# Substitutions in a nanobody designed against a clan AA aspartic protease

The target was a clan AA aspartic protease from Nitrososphaerota, or possibly one domain of it: MISEALTIQYKNNLPLVSMGIIDAGSNKKIVVDAHLDFASSKTIIPTYIANDMNLSFAGSDETVTGAGIIHIPYYEVSIEVFGELYESVHVGCLDLPERTPAKALLGRDILDNYRICLDGKRKEIKVLR

The starting binder was a nanobody (VHH) of 122 residues: QVQLVESGGGMVQPGGSLRLSCAASGFTISKSMMSWVRRAPGKGPEWVSTINWFDGETYYADSVKGRFTISRDNAKNTLYLQMNSLKPEDTALYYCARYDRPNIWNLDNAHWGQGTQVTVSS

This is the structural model for those sequences.
Amino acid sequence: MISEALTIQYKNNLPLVSMGIIDAGSNKKIVVDAHLDFASSKTIIPTYIANDMNLSFAGSDETVTGAGIIHIPYYEVSIEVFGELYESVHVGCLDLPERTPAKALLGRDILDNYRICLDGKRKEIKVLR
Amino acid sequence: QVQLVESGGGMVQPGGSLRLSCAASGFTISKSMMSWVRRAPGKGPEWVSTINWFDGETYYADSVKGRFTISRDNAKNTLYLQMNSLKPEDTALYYCARYDRPNIWNLDNAHWGQGTQVTVSS
């Protein structure tokens, strides 16, 4: 067990992280940038990833947006982030507004495994387990 | 059978450089998450650096960032650690580690080599 923090540099002055989205059946992987979204219980990916990877449909469920409650599809994937692999994650598929800096959200389904510090003065994300 | 053989350790003065090598056999390093881990006397294992299998993305512990560089040569199936600006606190037995399931936080799931000793002292 290691005790040292993983330090991730901000991207374009924003606390974005790279996450790998993996289809377990094909072992195909796409890496995208994601916002850290502590307000979301679920990780969210853009539509093109589900289509390009032909991901396994895992159902649909309601989600709350600024425009109201909508139904979105969920897919089963593996997520690689913070040097760790998470299997059988059910991610929502929803396209964020065109002007968002990243098109994916890393939610509490993953974030709650870590202690995370955003250091705006150093432009660093510190991650501890 | 998986084998990892580390080499390139030795004695060096503070501020010096060393390049560690890890020759891998029985698997392809470009298809595995690979790390360098070190163990100082009387201490548990400390993660040093990781190179991701898919895209070659690299991660470093804060204590070595800017001084150490992890790399690989896929044709030689060999992992490297270039260590510059060495400090006495870098003194440790350095191991090459392969993960079957990526998790830098839990080294129990890693296959380790025998290690190579690095000693930094005046």

The site consisted of strands and adjoining loops of the target. The binder's CDR3 formed main-chain hydrogen bonds with target Gly83 and Leu85, and its Trp105 lay among target Leu6, Glu84, Tyr114, Val127, Leu128 and Arg129. CDR2 faced target Lys29, Val31 and Glu80, while the framework reached target Leu6 and Thr7. Numbering is sequential along each chain and follows no antibody scheme.

All structures were predicted, and every outcome was computed from them rather than measured. Each step altered the best design so far, called the reference, and was judged against it.

## Step 1: E57N and P102Y

The pair E57N and P102Y underperformed the starting design in silico. In CDR2, Glu57 had only grazed target Ser18, whereas Pro102 in CDR3 had rested against target Glu80 and Leu85 and shared a main-chain hydrogen bond with the latter. The variant could not be placed reliably on the target. Exchanging a rigid proline for a bulky aromatic residue may have disturbed the loop, although the two effects could not be separated.

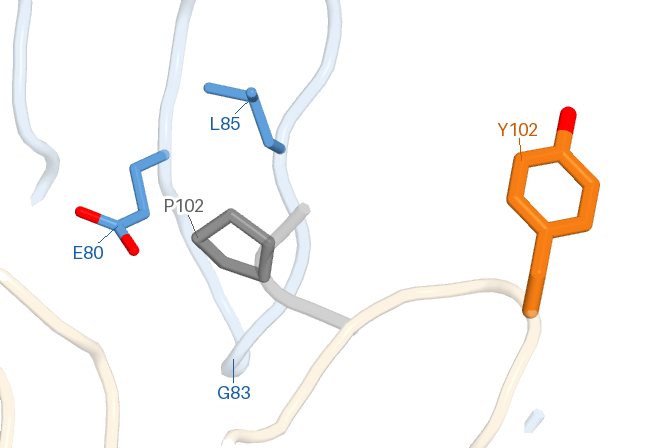
P102Y laid onto the earlier pose, with the old side chain in gray, the new one in orange and target Glu80, Gly83 and Leu85 in blue. The close-ups each come from a single predicted structure, whose polar contacts are dashed; the text follows the consensus of the predictions, so the two can differ.

## Step 2: N103Y

On its own, N103Y was computed to be strongly unfavorable. Asn103 of CDR3 had bonded backbone to backbone with target Gly83 while leaning on target Glu84. With tyrosine there, no dependable binding mode emerged. Tyrosine can form the same main-chain bond in principle, so its size or conformational preferences were a likelier cause.

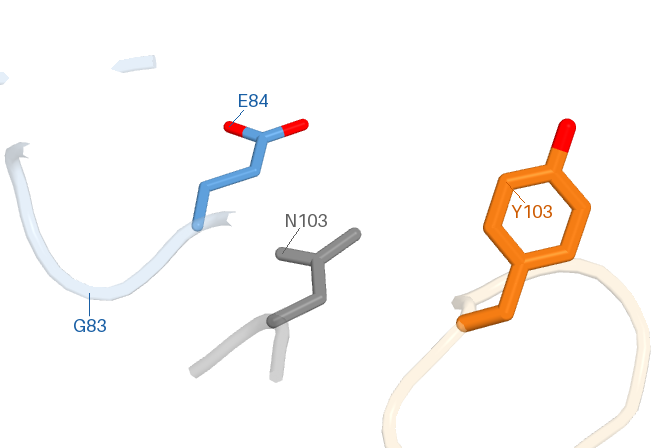
N103Y superimposed on the earlier pose, beside target Gly83 and Glu84.

## Step 3: N52S

The CDR2 substitution N52S outperformed the reference in silico. Asn52 had made only glancing contact with target Lys29 and Glu80. Ser52 formed a hydrogen bond to that glutamate, as did the neighboring binder residue Trp53. The shorter side chain probably placed its hydroxyl well for the carboxylate while letting the tryptophan settle alongside. This variant became the reference.

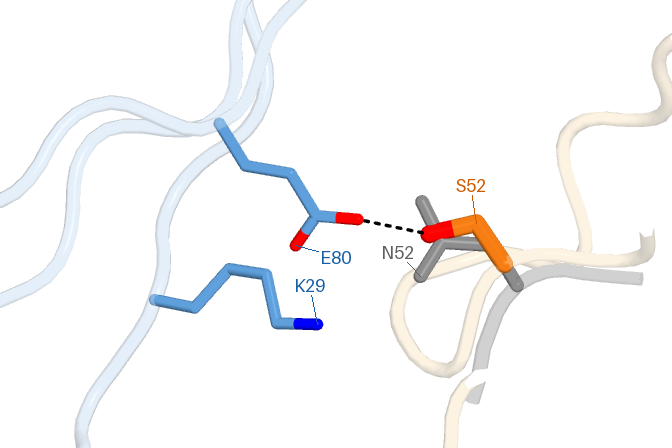
N52S with target Lys29 and Glu80.

## Step 4: F54G and D55P

Together, F54G and D55P were computed to be highly favorable. In the Ser52 background, binder position 54 had no persistent target contact as either phenylalanine or glycine. Next to it, Asp55 had scarcely reached target Val31, but Pro55 packed against both Val31 and Lys29. Binder Glu57 also gained a salt bridge to that lysine and contact with the valine, although it now lay near the like charge of target Glu80.

A proline ring suits the nonpolar surface offered by a valine and the stem of a lysine, and glycine followed by proline may have reshaped the CDR2 turn. Both substitutions were carried forward with N52S.

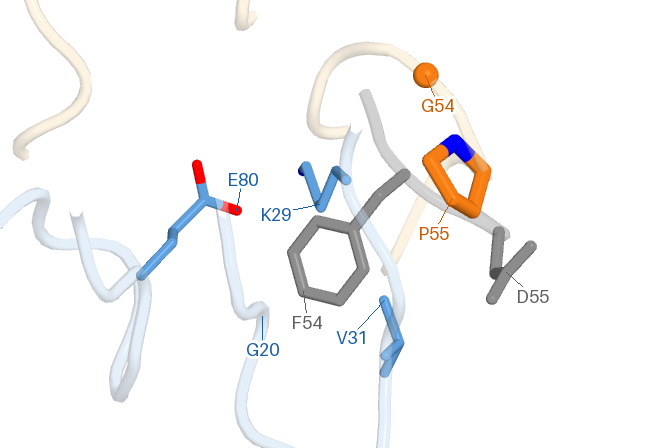
F54G and D55P with target Gly20, Lys29, Val31 and Glu80.

## Step 5: Y59E and N103L

Combining Y59E with N103L gave a design that underperformed by a wide margin in silico. Tyr59 of CDR2 had covered target Leu6, Phe82 and Gly83 and hydrogen-bonded to the Gly83 backbone, which binder Asn103 also engaged. The variant's position was too uncertain for new contacts to be assigned. Glutamate would be a poor match for this largely nonpolar patch, but the leucine in CDR3 could equally have been responsible.

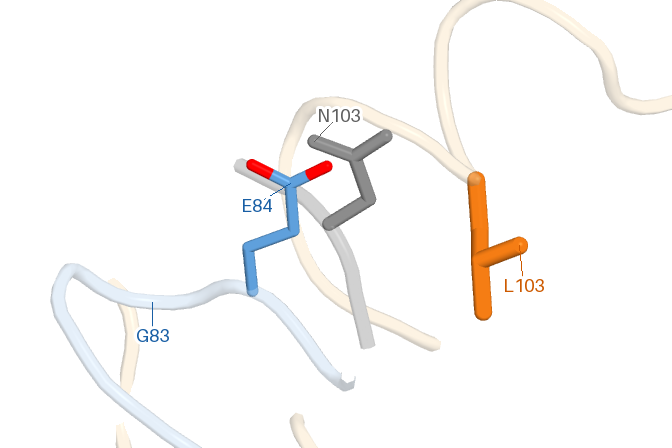
N103L laid onto the earlier pose, with target Gly83 and Glu84.

## Step 6: P102Q and N103L

The adjacent substitutions P102Q and N103L were computed to be very unfavorable. The original CDR3 residues had paired their main chain with target Leu85 and Gly83 and packed against Leu85 and Glu84. Once again, the prediction yielded no trustworthy complex. Because backbone pairing requires precise geometry, proline and asparagine may have served mainly to hold the loop in shape.

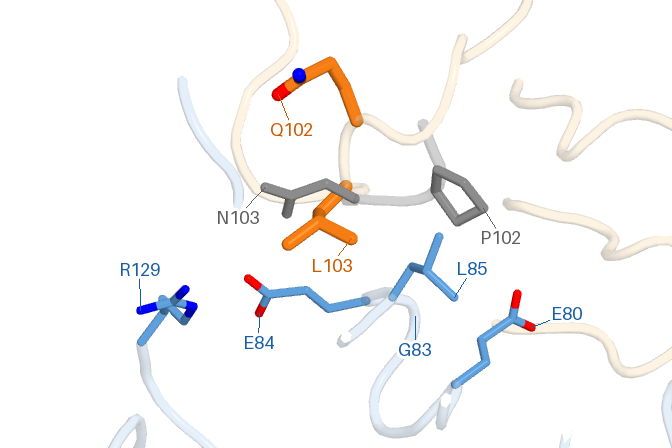
P102Q and N103L superimposed on the earlier pose, near target Glu80, Gly83, Glu84, Leu85 and Arg129.

## Step 7: S52T and P55L

In silico, S52T with P55L greatly underperformed the reference. Binder Ser52 had hydrogen-bonded to both target Lys29 and Glu80, whereas Thr52 merely brushed them. Leu55 kept the proline's contact with target Val31 but not with Lys29, and binder Tyr59 lost its bond to the target Gly83 backbone. Added bulk or the loss of the proline's constraint may have shifted CDR2, even though each substitution preserved the general polarity of its position.

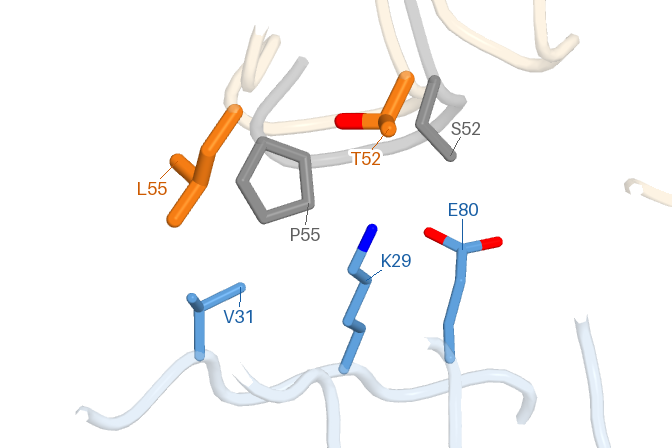
S52T and P55L with target Lys29, Val31 and Glu80.

## Step 8: I104R

The single CDR3 substitution I104R was computed to be strongly unfavorable. Ile104 had lain against target Gly83 and paired with its main chain, while Arg104 instead made a backbone hydrogen bond with target Glu84. The change spread to CDR2, where Trp53 lost its packing against target Lys29 and its bond to Glu80, and binder Glu57 lost its salt bridge. New contacts, including a bond from binder Tyr59 to target Glu80, did not compensate. The long, charged side chain appeared to have pulled the interface out of register.

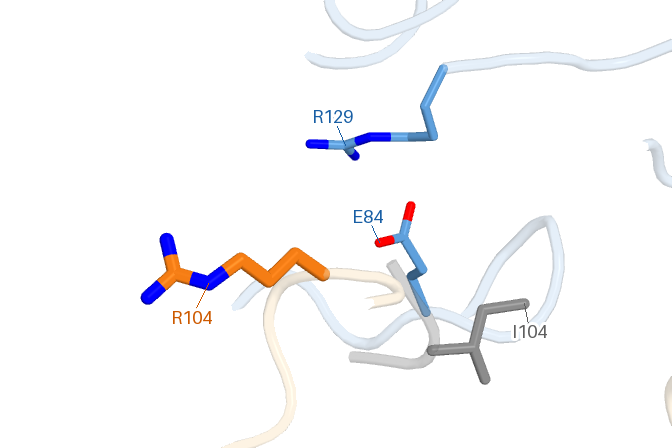
I104R with target Glu84 and Arg129, the old binder laid onto the new pose.

## Step 9: W53S and N106D

A variant carrying W53S and N106D underperformed in silico. Trp53 of CDR2 had spanned target Ile22, Asn27 and Lys29 and hydrogen-bonded to Glu80. Serine retained only the backbone hydrogen bond with Lys29, and binder Ser52 also let go of target Glu80. In CDR3, position 106 went from no stable contact to a marginal one with target Met1. Removal of the broad indole surface was the more plausible cause, though it was not tested alone.

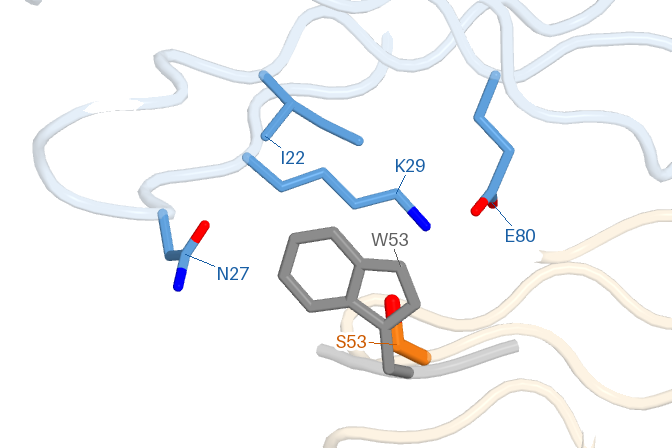
W53S with target Ile22, Asn27, Lys29 and Glu80.

## Step 10: P55D

The reversion P55D was computed to be unfavorable. Binder Asp55 still touched target Val31 but no longer packed against Lys29. Binder Glu57 exchanged its salt bridge to that lysine for a hydrogen bond to target Ser18, moving away from target Glu80. Since Gly54 remained in the binder, this step showed that the proline made a contribution of its own, perhaps both through packing and by orienting Glu57.

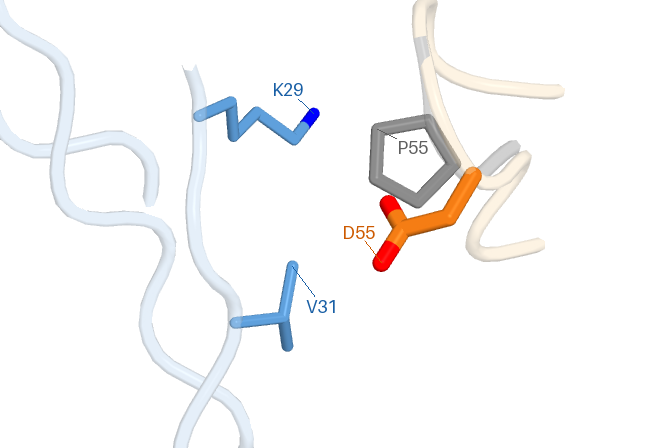
P55D with target Lys29 and Val31.

## Step 11: P55D and E57Q

When P55D was joined by E57Q, the design underperformed severely in silico. Binder Asp55 hardly reached target Val31 and lacked the proline's contact with Lys29. Gln57 stayed against the valine and hydrogen-bonded to target Glu80, but a neutral amide could not keep the salt bridge. Elsewhere, binder Met33 and Tyr59 lost interactions with target Gly83, and binder Trp53 lost its bond to target Glu80. The larger penalty than with P55D alone suggested that the attraction between Glu57 and the lysine outweighed its repulsion from the nearby acid.

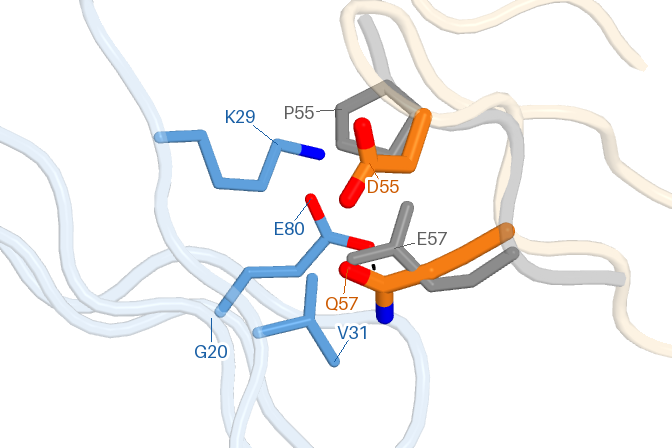
P55D and E57Q with target Gly20, Lys29, Val31 and Glu80.

## Step 12: S52A

Removing a hydroxyl group through S52A was computed to be unfavorable. The serine's hydrogen bonds to target Lys29 and Glu80 gave way to faint contact, and new packing of binder Met33 against that glutamate did not make up the difference. Small size alone therefore seemed insufficient at this CDR2 position, where a hydroxyl can accept a bond from lysine and donate one to glutamate.

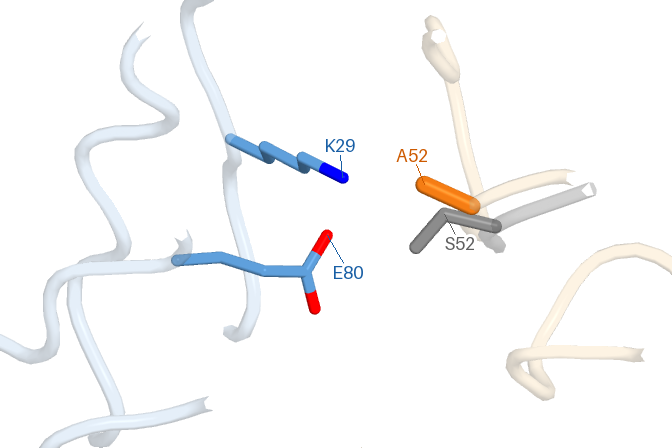
S52A with target Lys29 and Glu80.

## Step 13: I29F and W53D

The design with I29F and W53D underperformed heavily in silico. Binder position 29, in CDR1, had no lasting contact with the target before or after. In CDR2, Asp53 gained a salt bridge to target Lys29, but it gave up the tryptophan's packing and set a negative charge near target Glu80. Binder Pro55 also came away from target Lys29 and Val31. The new ion pair was apparently a poor exchange for these contacts, although an indirect effect of the phenylalanine could not be excluded.

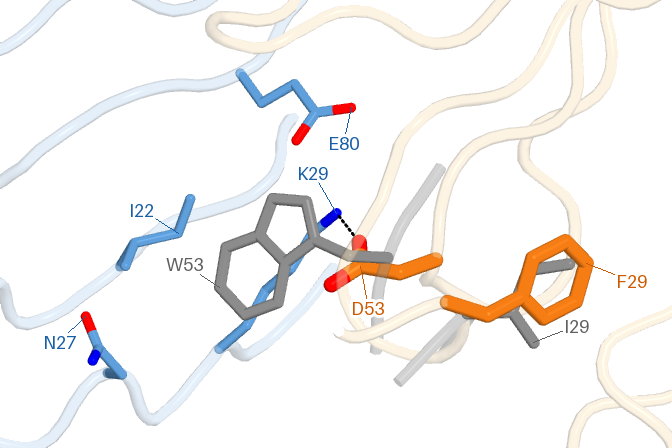
I29F and W53D with target Ile22, Asn27, Lys29 and Glu80.

## Step 14: W53E and D100S

W53E paired with D100S was computed to be highly unfavorable. Binder Glu53 kept none of the tryptophan's contacts with target Ile22, Asn27, Lys29 and Glu80, and the nanobody adopted a different pose. Position 100 in CDR3 made no consistent contact in either form, though it might have influenced the loop's shape. The result agreed with the other replacements of Trp53 in pointing to a preference for a large aromatic side chain.

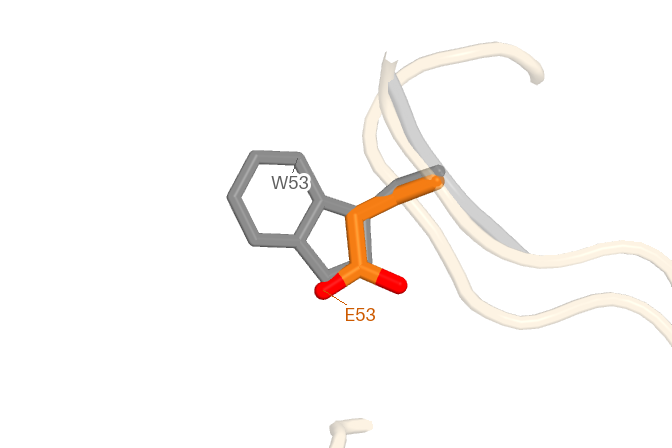
W53E with the old binder laid onto the new pose and no target residue near enough to be drawn.

## Step 15: L107P

With L107P alone, the binder underperformed the reference by a large margin in silico. Leu107 of CDR3 had no regular partner on the target, whereas proline packed against target Met1. However, binder Asn103 lost its main-chain bond to target Gly83, and binder Trp53 lost its bond to target Glu80. Proline restricts the backbone and lacks an amide hydrogen, so it probably distorted the loop at a cost greater than the value of the added contact.

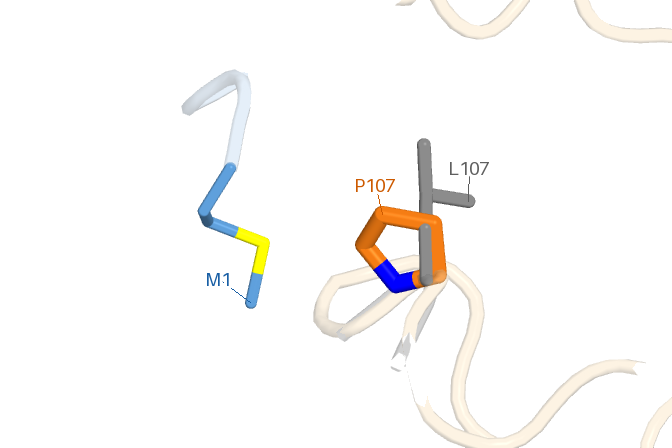
L107P with target Met1.

## Step 16: S52T and N103S

The polar substitutions S52T and N103S were computed to be strongly unfavorable. This time binder Thr52 kept the hydrogen bonds to target Lys29 and Glu80 and also packed against the latter. In CDR3, Ser103 bonded to target Glu84 but lacked the asparagine's main-chain pairing with Gly83. Binder Met33 left that glycine, and binder Glu57 turned from its salt bridge toward target Ser18. A weakened hold on Gly83 offered a plausible explanation, but the threonine may have contributed.

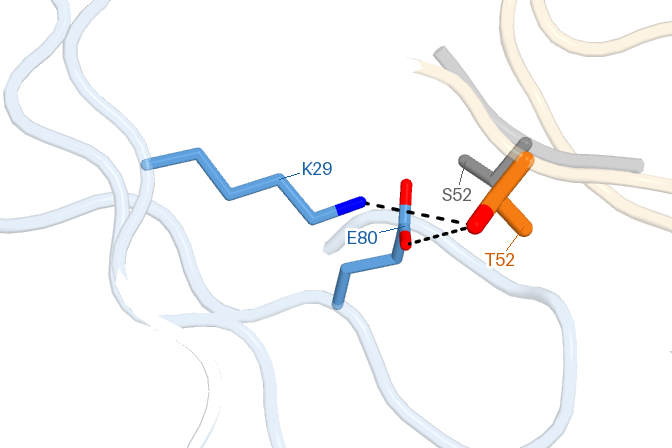
S52T with target Lys29 and Glu80.

## Step 17: S52I and W105R

Introducing S52I and W105R produced a variant that greatly underperformed in silico. Trp105 of CDR3 had nestled among target Ala5, Leu6, Glu84, Tyr114, Val127, Leu128 and Arg129 and hydrogen-bonded to the Phe82 backbone. No reliable arrangement was found for the variant. Arginine would be expected to fit this partly hydrophobic pocket poorly, and isoleucine could not supply the hydrogen bonds of binder Ser52, so either change might have accounted for the result.

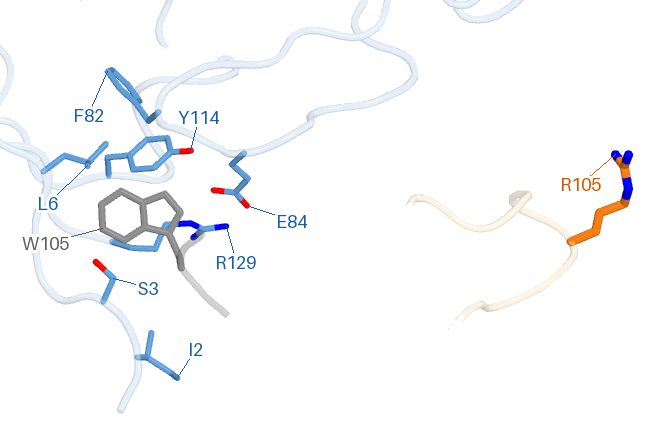
W105R laid onto the earlier pose, among target Ile2, Ser3, Leu6, Phe82, Glu84, Tyr114 and Arg129.

## The final design: N52S, F54G and D55P

The best design was the reference established in step 4, which carried N52S, F54G and D55P. It far outperformed the starting nanobody in silico, and its interface was predicted with confidence.

Its sequence was: QVQLVESGGGMVQPGGSLRLSCAASGFTISKSMMSWVRRAPGKGPEWVSTISWGPGETYYADSVKGRFTISRDNAKNTLYLQMNSLKPEDTALYYCARYDRPNIWNLDNAHWGQGTQVTVSS

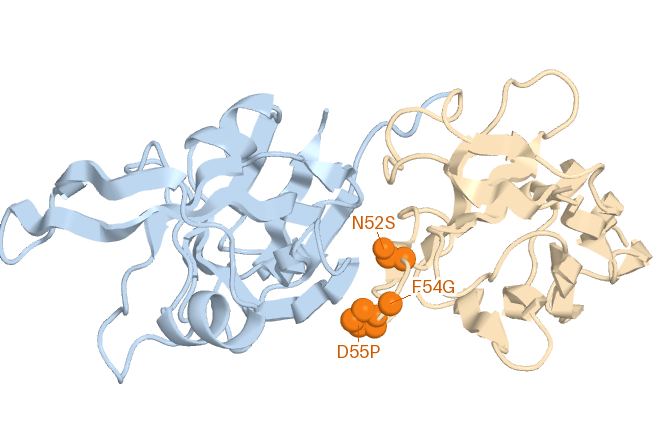
The whole final complex, with the target in pale blue, the binder in pale orange and the side chains that differ from the start as orange spheres.

## What the predictions favored

Against target Lys29, Val31 and Glu80, the predictions favored a CDR2 that combined polar contacts with close packing. This meant a small hydroxyl-bearing serine at binder position 52, a large aromatic hydrogen-bond donor at 53, proline at 55 and an acid at 57 to pair with the lysine. Single substitutions supported Ser52 and Pro55, whereas the evidence for Trp53, Gly54 and Glu57 came from paired changes.

Around target Gly83, they favored keeping the binder's aromatic Tyr59 and the main-chain pairing of Pro102, Asn103 and Ile104, with Trp105 filling the adjacent pocket. Among these, only Asn103 and Ile104 were changed individually. The salt bridge from binder Arg101 to target Glu87 and the framework bonds to target Thr7 persisted but were never tested.

The predictions argued against acidic replacements for the binder's interface aromatics, arginine at 104 or 105, larger or nonpolar residues at 52, and proline at 107. They consistently preferred preserving the backbone pairing at target Gly83 and the network around target Lys29 and Glu80 to gaining a new contact at their expense.